Biochemist: What surface does this minibinder cover on its target, the probable endonuclease LCL3 from leotiomyceta?

Target sequence: MRWPWSTNSERDSDDKKGSVPWTESLNATDWQHYTDPRTVVPTILLTSTILASVSVYRSYLRRIPAASYIRPKFFRKRSLFGRVTSVGDADNFHLFHTPGGRLTGWGWLPGRKQIPEKKALKNNTIHIRLAGIDAPEGAHFGKPAQPYSEEALLWLRNYILNRRVRAYIYKRDQYERVVATVWVRRFLFRKDVGKEMLKAGFATIYEAKYGAEFGSFENAYRKTEEVAKKKKLGMWAGKLKDYESPRDYKTRTAAINEQK

Starting binder: EKKFLTDEVEQYYKEDVEEFFEYLEENKDSGKSEEEIAEEYAEMTDYNPLISYAFELMQKYPDASVDEIVDKYFSKFEKYRA

Predicted structure:
Amino acid sequence: MRWPWSTNSERDSDDKKGSVPWTESLNATDWQHYTDPRTVVPTILLTSTILASVSVYRSYLRRIPAASYIRPKFFRKRSLFGRVTSVGDADNFHLFHTPGGRLTGWGWLPGRKQIPEKKALKNNTIHIRLAGIDAPEGAHFGKPAQPYSEEALLWLRNYILNRRVRAYIYKRDQYERVVATVWVRRFLFRKDVGKEMLKAGFATIYEAKYGAEFGSFENAYRKTEEVAKKKKLGMWAGKLKDYESPRDYKTRTAAINEQK
Amino acid sequence: EKKFLTDEVEQYYKEDVEEFFEYLEENKDSGKSEEEIAEEYAEMTDYNPLISYAFELMQKYPDASVDEIVDKYFSKFEKYRA
Repeated sequence: MRWPWSTNSERDSDDKKGSVPWTESLNATDWQHYTDPRTVVPTILLTSTILASVSVYRSYLRRIPAASYIRPKFFRKRSLFGRVTSVGDADNFHLFHTPGGRLTGWGWLPGRKQIPEKKALKNNTIHIRLAGIDAPEGAHFGKPAQPYSEEALLWLRNYILNRRVRAYIYKRDQYERVVATVWVRRFLFRKDVGKEMLKAGFATIYEAKYGAEFGSFENAYRKTEEVAKKKKLGMWAGKLKDYESPRDYKTRTAAINEQK
Repeated sequence: EKKFLTDEVEQYYKEDVEEFFEYLEENKDSGKSEEEIAEEYAEMTDYNPLISYAFELMQKYPDASVDEIVDKYFSKFEKYRA
């Protein structure tokens, strides 16, 4: 008659003491309230939103400190957005990963600086290698620089240093670098950094024994290089017969070091 | 683009050179040679060739200020200066 379906508890021993607070409390509870669409719908929506937010955060918004922390399933499926913190070579650079960019608080929320202090950058950047291109080798202690290596390095620093870039990642190489196609926004336009280096004559097509990674851009890169060669831009200004590729330079200098 | 060396690029190089010279000064009493200290710094900066160029200019012009080192470095790239 009175509902609860556990009706035997209505007549249990608590009645003999004049009070059955727990059974009376159960009977007084409006169980219909917990099934009311005005309560259930907001609760389900909130729970679903929280679960979705956690899933999105774990999948897309967690900052990646370094190349070794990139989950293998991300390669060839994702891009990394961040700020270029250093450029010390003409074909690679360091990226501070800021997933979601300004929309997720980078640059304006407390604790989300786009350029943290240099001490905080140690072991907290991703080493990016530009896919499909190779640049003149820079100087090292005991080794001379290739011609145009300084110009190429300074060009790349001008183009990307302290700018926000997006890197579509293909693989990690043996030096813990991430091979990627990289875009930077220059005013209203996104520019492919590797392609623009080829266009300026400060890079050449990357040659690898087992094939180089270009993503889908190999034909565009090769055409761009050919145009730069025809225009004698950058490192192509001299005679082609005097040109030494970065790969050939590395091979020649490695052989010299083996001889002492 | 032929004119890619801006004041901003020169300022970034100046800052790198200042950091390098501060490192040399902090370690001058370590008992190591200046070249050993410079090589340690190069290793810490992933063999950035800009450090090697700054060190060569410092050795050639030991009385030069950081500004003079930067100006000497960029003078050979005058055709690219904006």

Structural biologist: Mainly a target helix bearing Glu150, Leu154, Trp155, Arg157 and Asn158, plus nearby loops. The structures and binding changes all come from a computer model's assessment of each variant, not from measurement.

Biochemist: Would mutating binder Lys2 to Glu give me a better binder?

Structural biologist: Yes, a better one is predicted. Lys2, in the opening loop, has no stable partner, whereas Glu hydrogen-bonds to target Trp155. Unlike lysine, it can accept a bond from the indole NH, which may explain the gain. This variant becomes the current lead.

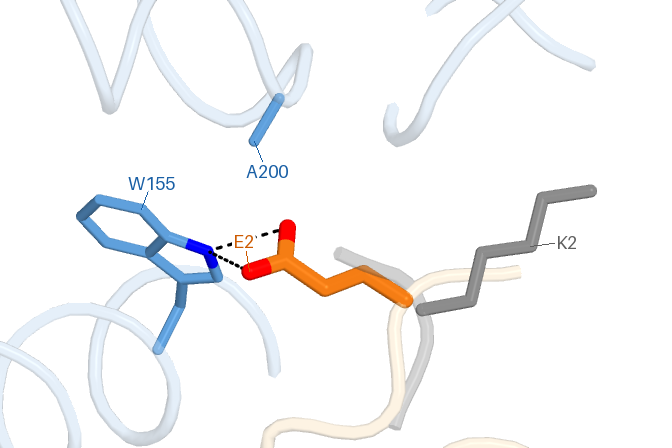
Lys2 to Glu near target Trp155, with the old side chain gray, the new one orange and target residues blue. These views use one predicted model apiece and draw its polar contacts as dashes; the discussion ignores those that don't recur across predictions.

Biochemist: Would Tyr73 to His be a gain or a loss?

Structural biologist: A predicted loss. In the binder's fourth helix, both side chains hydrogen-bond to target Glu150, but only tyrosine also rests against target Leu154. Binder Leu5 loses that leucine too, so the smaller, more polar ring probably leaves a hydrophobic patch less well covered.

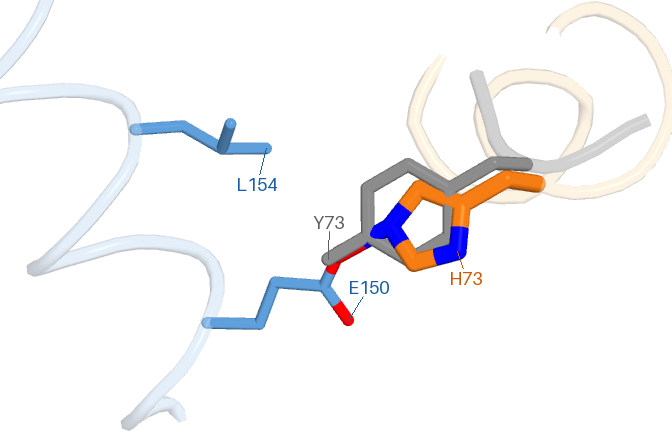
Tyr73 to His beside target Glu150 and Leu154.

Biochemist: Does Tyr53 to Arg make the binder less effective?

Structural biologist: No, about equally effective in the model. This third-helix tyrosine lies against target Ala139 and Glu150. Arginine gives up Ala139 but forms a salt bridge with Glu150, plausibly an even trade. Tyr53 stays.

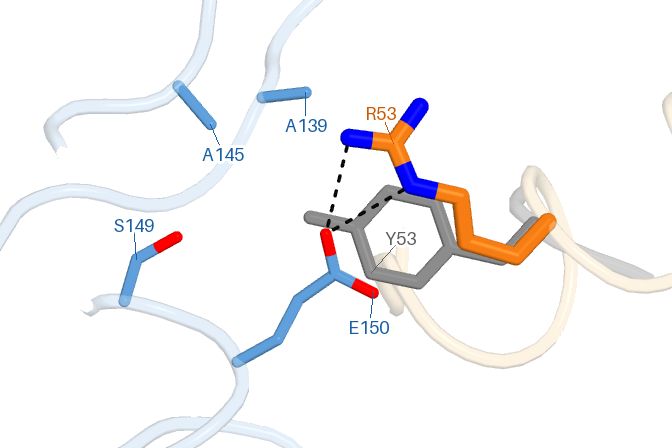
Tyr53 to Arg near target Ala139 and Glu150.

Biochemist: Compared with the current lead, does Glu1 to Phe improve binding?

Structural biologist: No, predicted binding declines sharply. Neither residue at the binder's tip holds a steady contact with the target. Nearby, binder Phe4 loses its contact with target Glu151 and gains a backbone hydrogen bond to Asn158, but these shifts don't explain so large a drop.

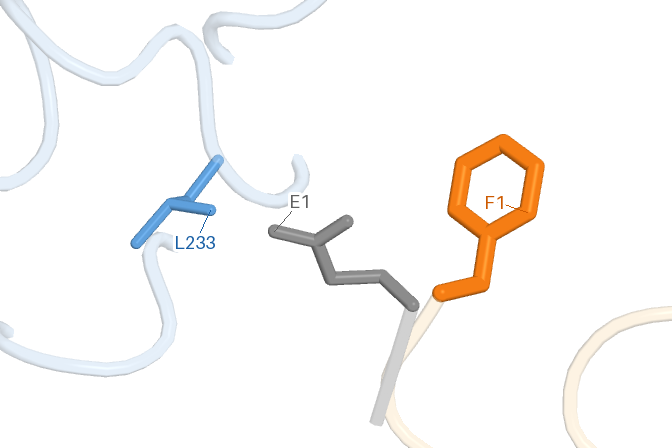
Glu1 to Phe, shown with target Leu233.

Biochemist: Is Glu2 to Ser an upgrade?

Structural biologist: Yes, a predicted upgrade. Serine keeps the hydrogen bond to target Trp155, and binder Thr6 gains one to target Asn158, although binder Leu5 and Tyr73 slip off target Leu154. The shorter side chain may let the loop settle more favorably. The current lead now carries Ser2.

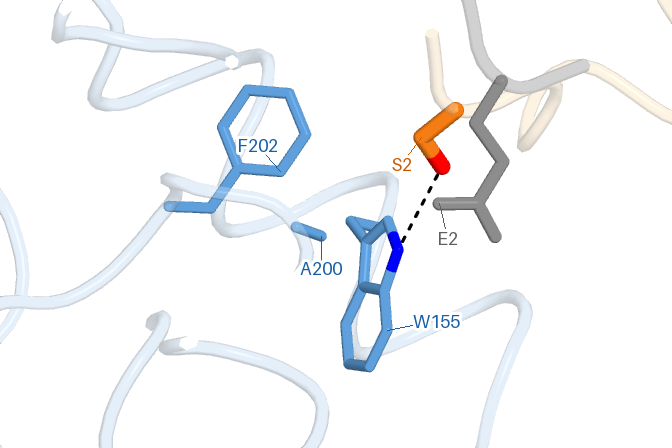
Glu2 to Ser near target Trp155, Ala200 and Phe202.

Biochemist: Would Ala42 to Trp be worth keeping?

Structural biologist: Not especially; computed binding barely changes. From the second helix, alanine touches target Phe141, and tryptophan reaches His140 as well. However, binder Tyr47 loses its own contact with Phe141, perhaps cancelling the benefit of the large ring. Ala42 stays.

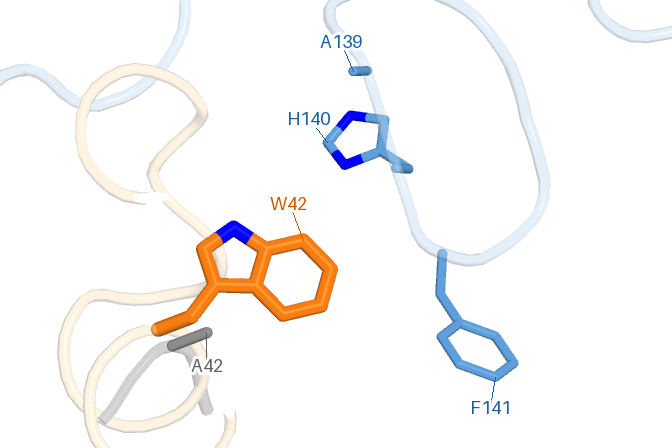
Ala42 to Trp beside target His140 and Phe141.

Biochemist: Would ordering Ser2 to Thr get me a better binder?

Structural biologist: No, a worse one is expected. The hydrogen bond to target Trp155 disappears, as does the one from binder Thr6 to target Asn158, and new contacts elsewhere apparently don't compensate. Threonine also has a hydroxyl, but its extra methyl may hinder the geometry needed to use it.

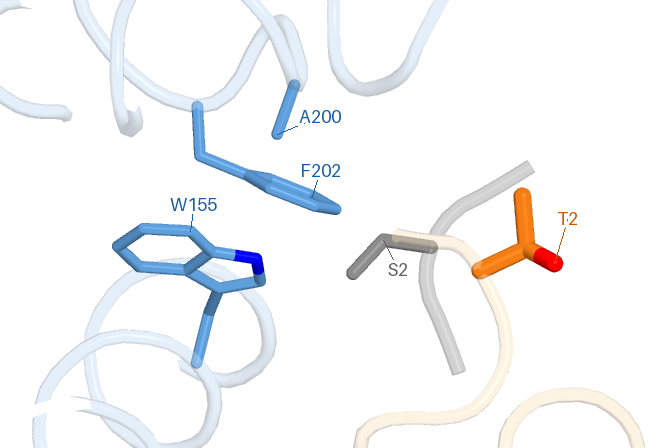
Ser2 to Thr near target Trp155, Ala200 and Phe202.

Biochemist: Is Phe4 to Val a gain or a loss?

Structural biologist: A large predicted loss. From the opening loop, Phe4 nestles among target Glu151, Leu154, Trp155, Asn158 and Phe202. With valine, the model cannot place the binder reliably. A short, branched side chain presumably cannot fill the space the aromatic ring occupies.

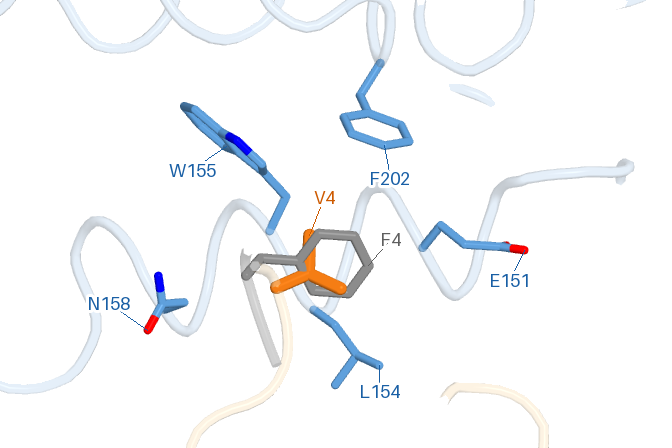
Phe4 to Val, with target Leu154, Trp155 and Phe202.

Biochemist: Does Thr6 to Ser render the binder less effective?

Structural biologist: Yes, less effective by prediction. Either loop residue hydrogen-bonds to target Asn158. Binder Phe4 swaps its packing against Asn158 for a backbone hydrogen bond, while binder Leu5 and Tyr73 regain target Leu154. The contacts offer no clear explanation, though threonine's branching might steady the loop.

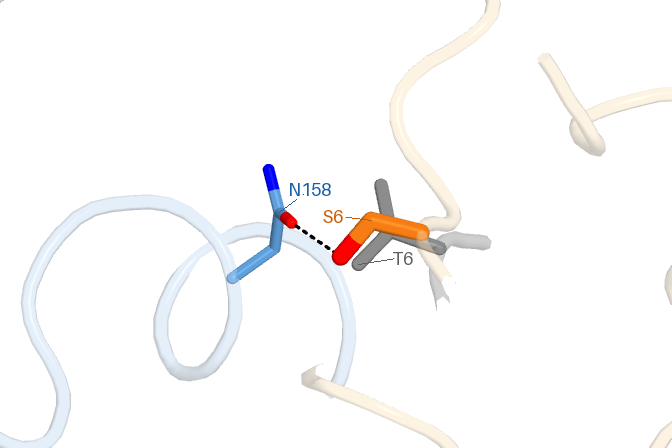
Thr6 to Ser beside target Asn158.

Biochemist: Does the Asp16 to Asn variant bind better than the current lead?

Structural biologist: No, modelled binding falls steeply. Asp16, in the first helix, forms a salt bridge with target Arg157. Asparagine is similar in size but neutral, and finds no lasting partner, which suggests the charge matters. Binder Thr6, Glu8 and Tyr12 also lose their polar links to target Asn158, Arg163 and Asn162, respectively.

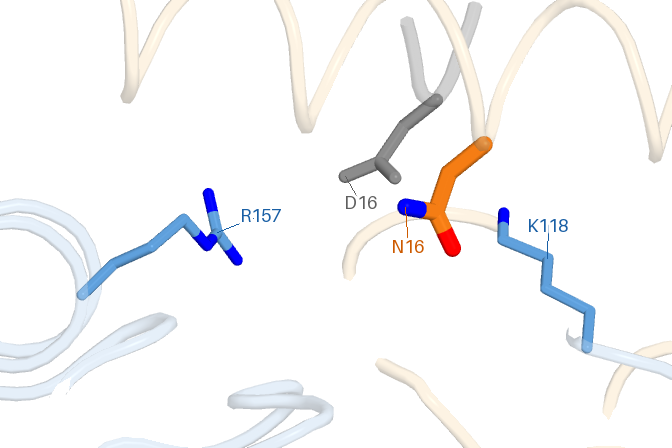
Asp16 to Asn near target Lys118 and Arg157.

Biochemist: Is Tyr12 to Trp an upgrade?

Structural biologist: No, a predicted downgrade. This first-helix tyrosine lies against target Leu161 and Asn162 and hydrogen-bonds to the latter. Tryptophan keeps only Leu161, and binder Tyr47 loses target Phe141. The bulkier ring probably cannot put a polar group where Asn162 needs one.

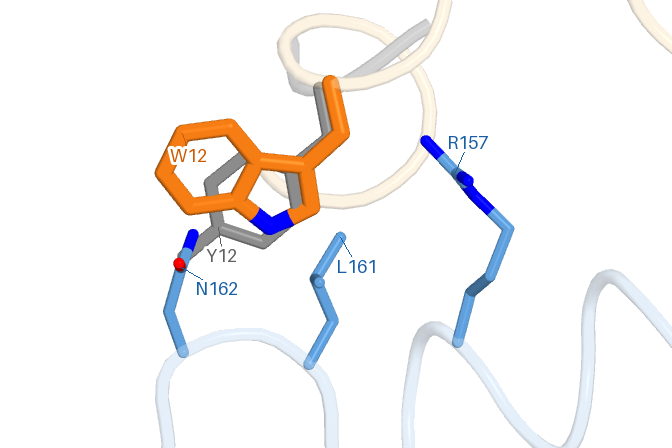
Tyr12 to Trp beside target Leu161 and Asn162.

Biochemist: If I adopt Phe77 to His, is it worth keeping?

Structural biologist: No, expected binding is far worse. Phe77, in the loop after the fourth helix, presses against target Glu150, Glu151 and Leu154. Histidine yields no trustworthy bound arrangement, so I can only infer that this patch prefers a larger, nonpolar ring.

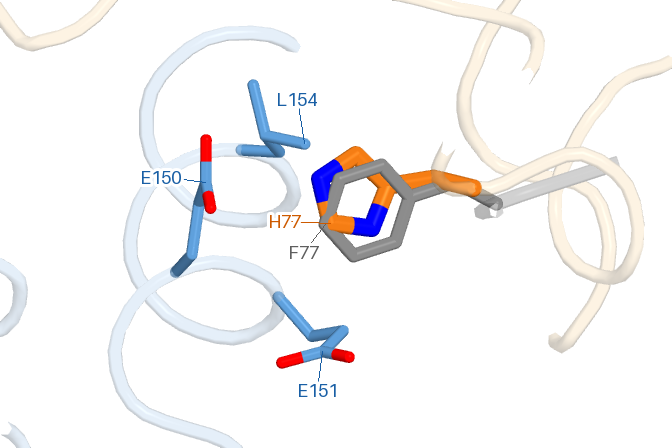
Phe77 to His, with target Glu150, Glu151 and Leu154.

Biochemist: Would Tyr47 to Leu give me a better binder than I have now?

Structural biologist: Yes, according to the prediction. In the third helix, tyrosine leans on target Phe141, while leucine only grazes target Ser86, Val87, Gly88 and Arg157. The benefit may be indirect, from the smaller side chain letting its neighbors resettle: binder Asn48 moves from target Gly88 to His140, binder Pro49 meets target Gly138, and binder Ala38 reaches Phe141. Leu47 joins Ser2 in the current lead.

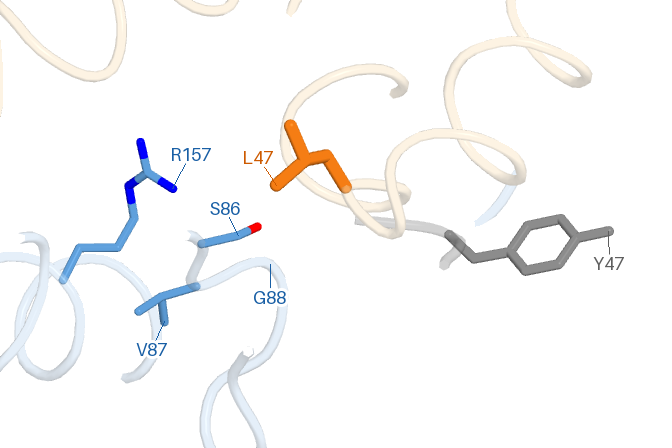
Tyr47 to Leu near target Ser86, Val87, Gly88 and Arg157, with the old binder laid onto the new pose.

Biochemist: Would Tyr12 to His be a gain or a loss?

Structural biologist: Neither, in the model. Histidine loses the packing against target Asn162 but keeps the hydrogen bond to it and the contact with Leu161. Since tryptophan loses that bond and fares worse, the bond seems to matter more than ring size. Tyr12 stays.

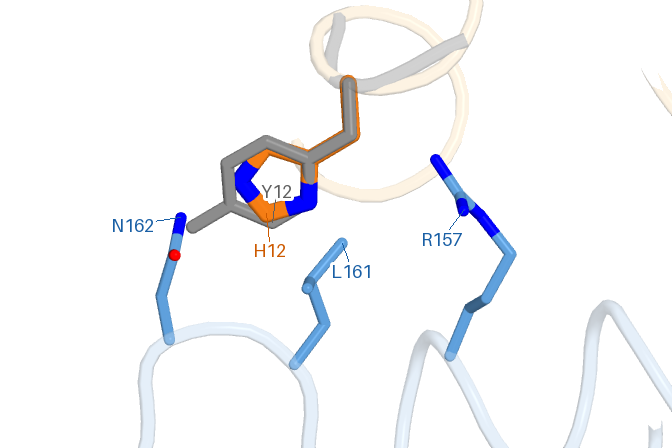
Tyr12 to His beside target Leu161 and Asn162.

Biochemist: Does Tyr53 to Lys make the binder less effective?

Structural biologist: No, predicted binding is on a par. Tyrosine now touches target Ala139 and Glu150 and hydrogen-bonds to Ser149, whereas lysine merely brushes Glu150. Together with the arginine variant, this suggests that the ring's contacts are dispensable, or that positive charge near Glu150 offsets their loss. The mutation isn't carried forward.

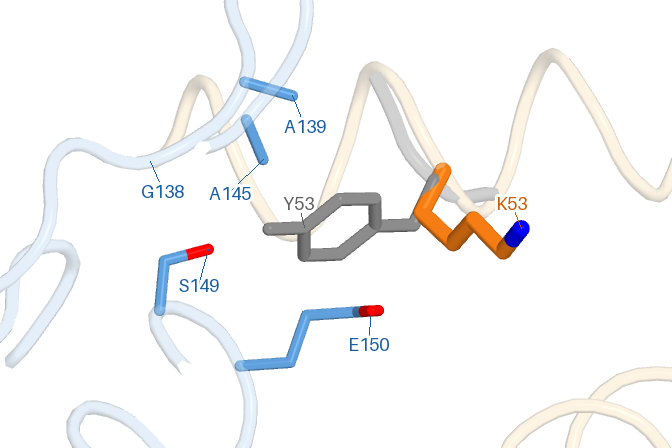
Tyr53 to Lys near target Ala139, Ser149 and Glu150.

Biochemist: Which variant ranks best overall?

Structural biologist: The one that differs from the start by Lys2 to Ser and Tyr47 to Leu. It is predicted to bind far better than the starting binder, with a confidently modelled interface.

Its sequence: ESKFLTDEVEQYYKEDVEEFFEYLEENKDSGKSEEEIAEEYAEMTDLNPLISYAFELMQKYPDASVDEIVDKYFSKFEKYRA

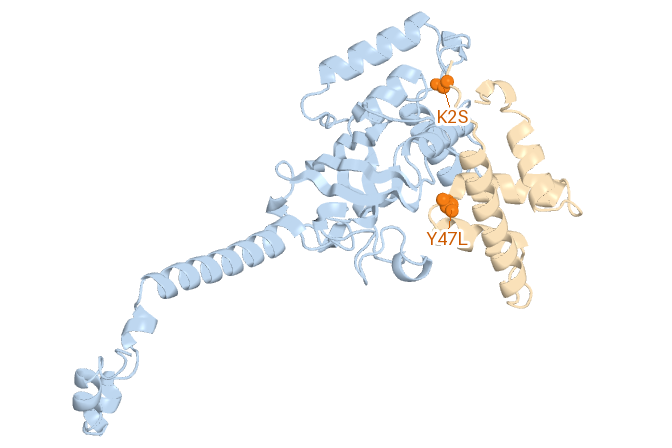
The final complex, with the target pale blue, the binder pale orange, and binder Ser2 and Leu47 as orange spheres.

Biochemist: So what does this target want from a binder?

Structural biologist: The predictions favor aromatic rings around target Leu154, supplied by binder Phe4, Phe77 and Tyr73, and a negative charge at binder position 16 facing target Arg157. They also favor hydrogen bonds from binder Ser2 to target Trp155, and from Tyr or His at position 12 to target Asn162. Threonine is preferred to serine at position 6, and leucine to tyrosine at 47, perhaps for a closer fit to the target loop around Phe141.

Binder positions 42 and 53 tolerate the mutations tried. The predictions argue most strongly against valine at 4, histidine at 77, neutralizing Asp16 and, for reasons the contacts don't reveal, phenylalanine at position 1.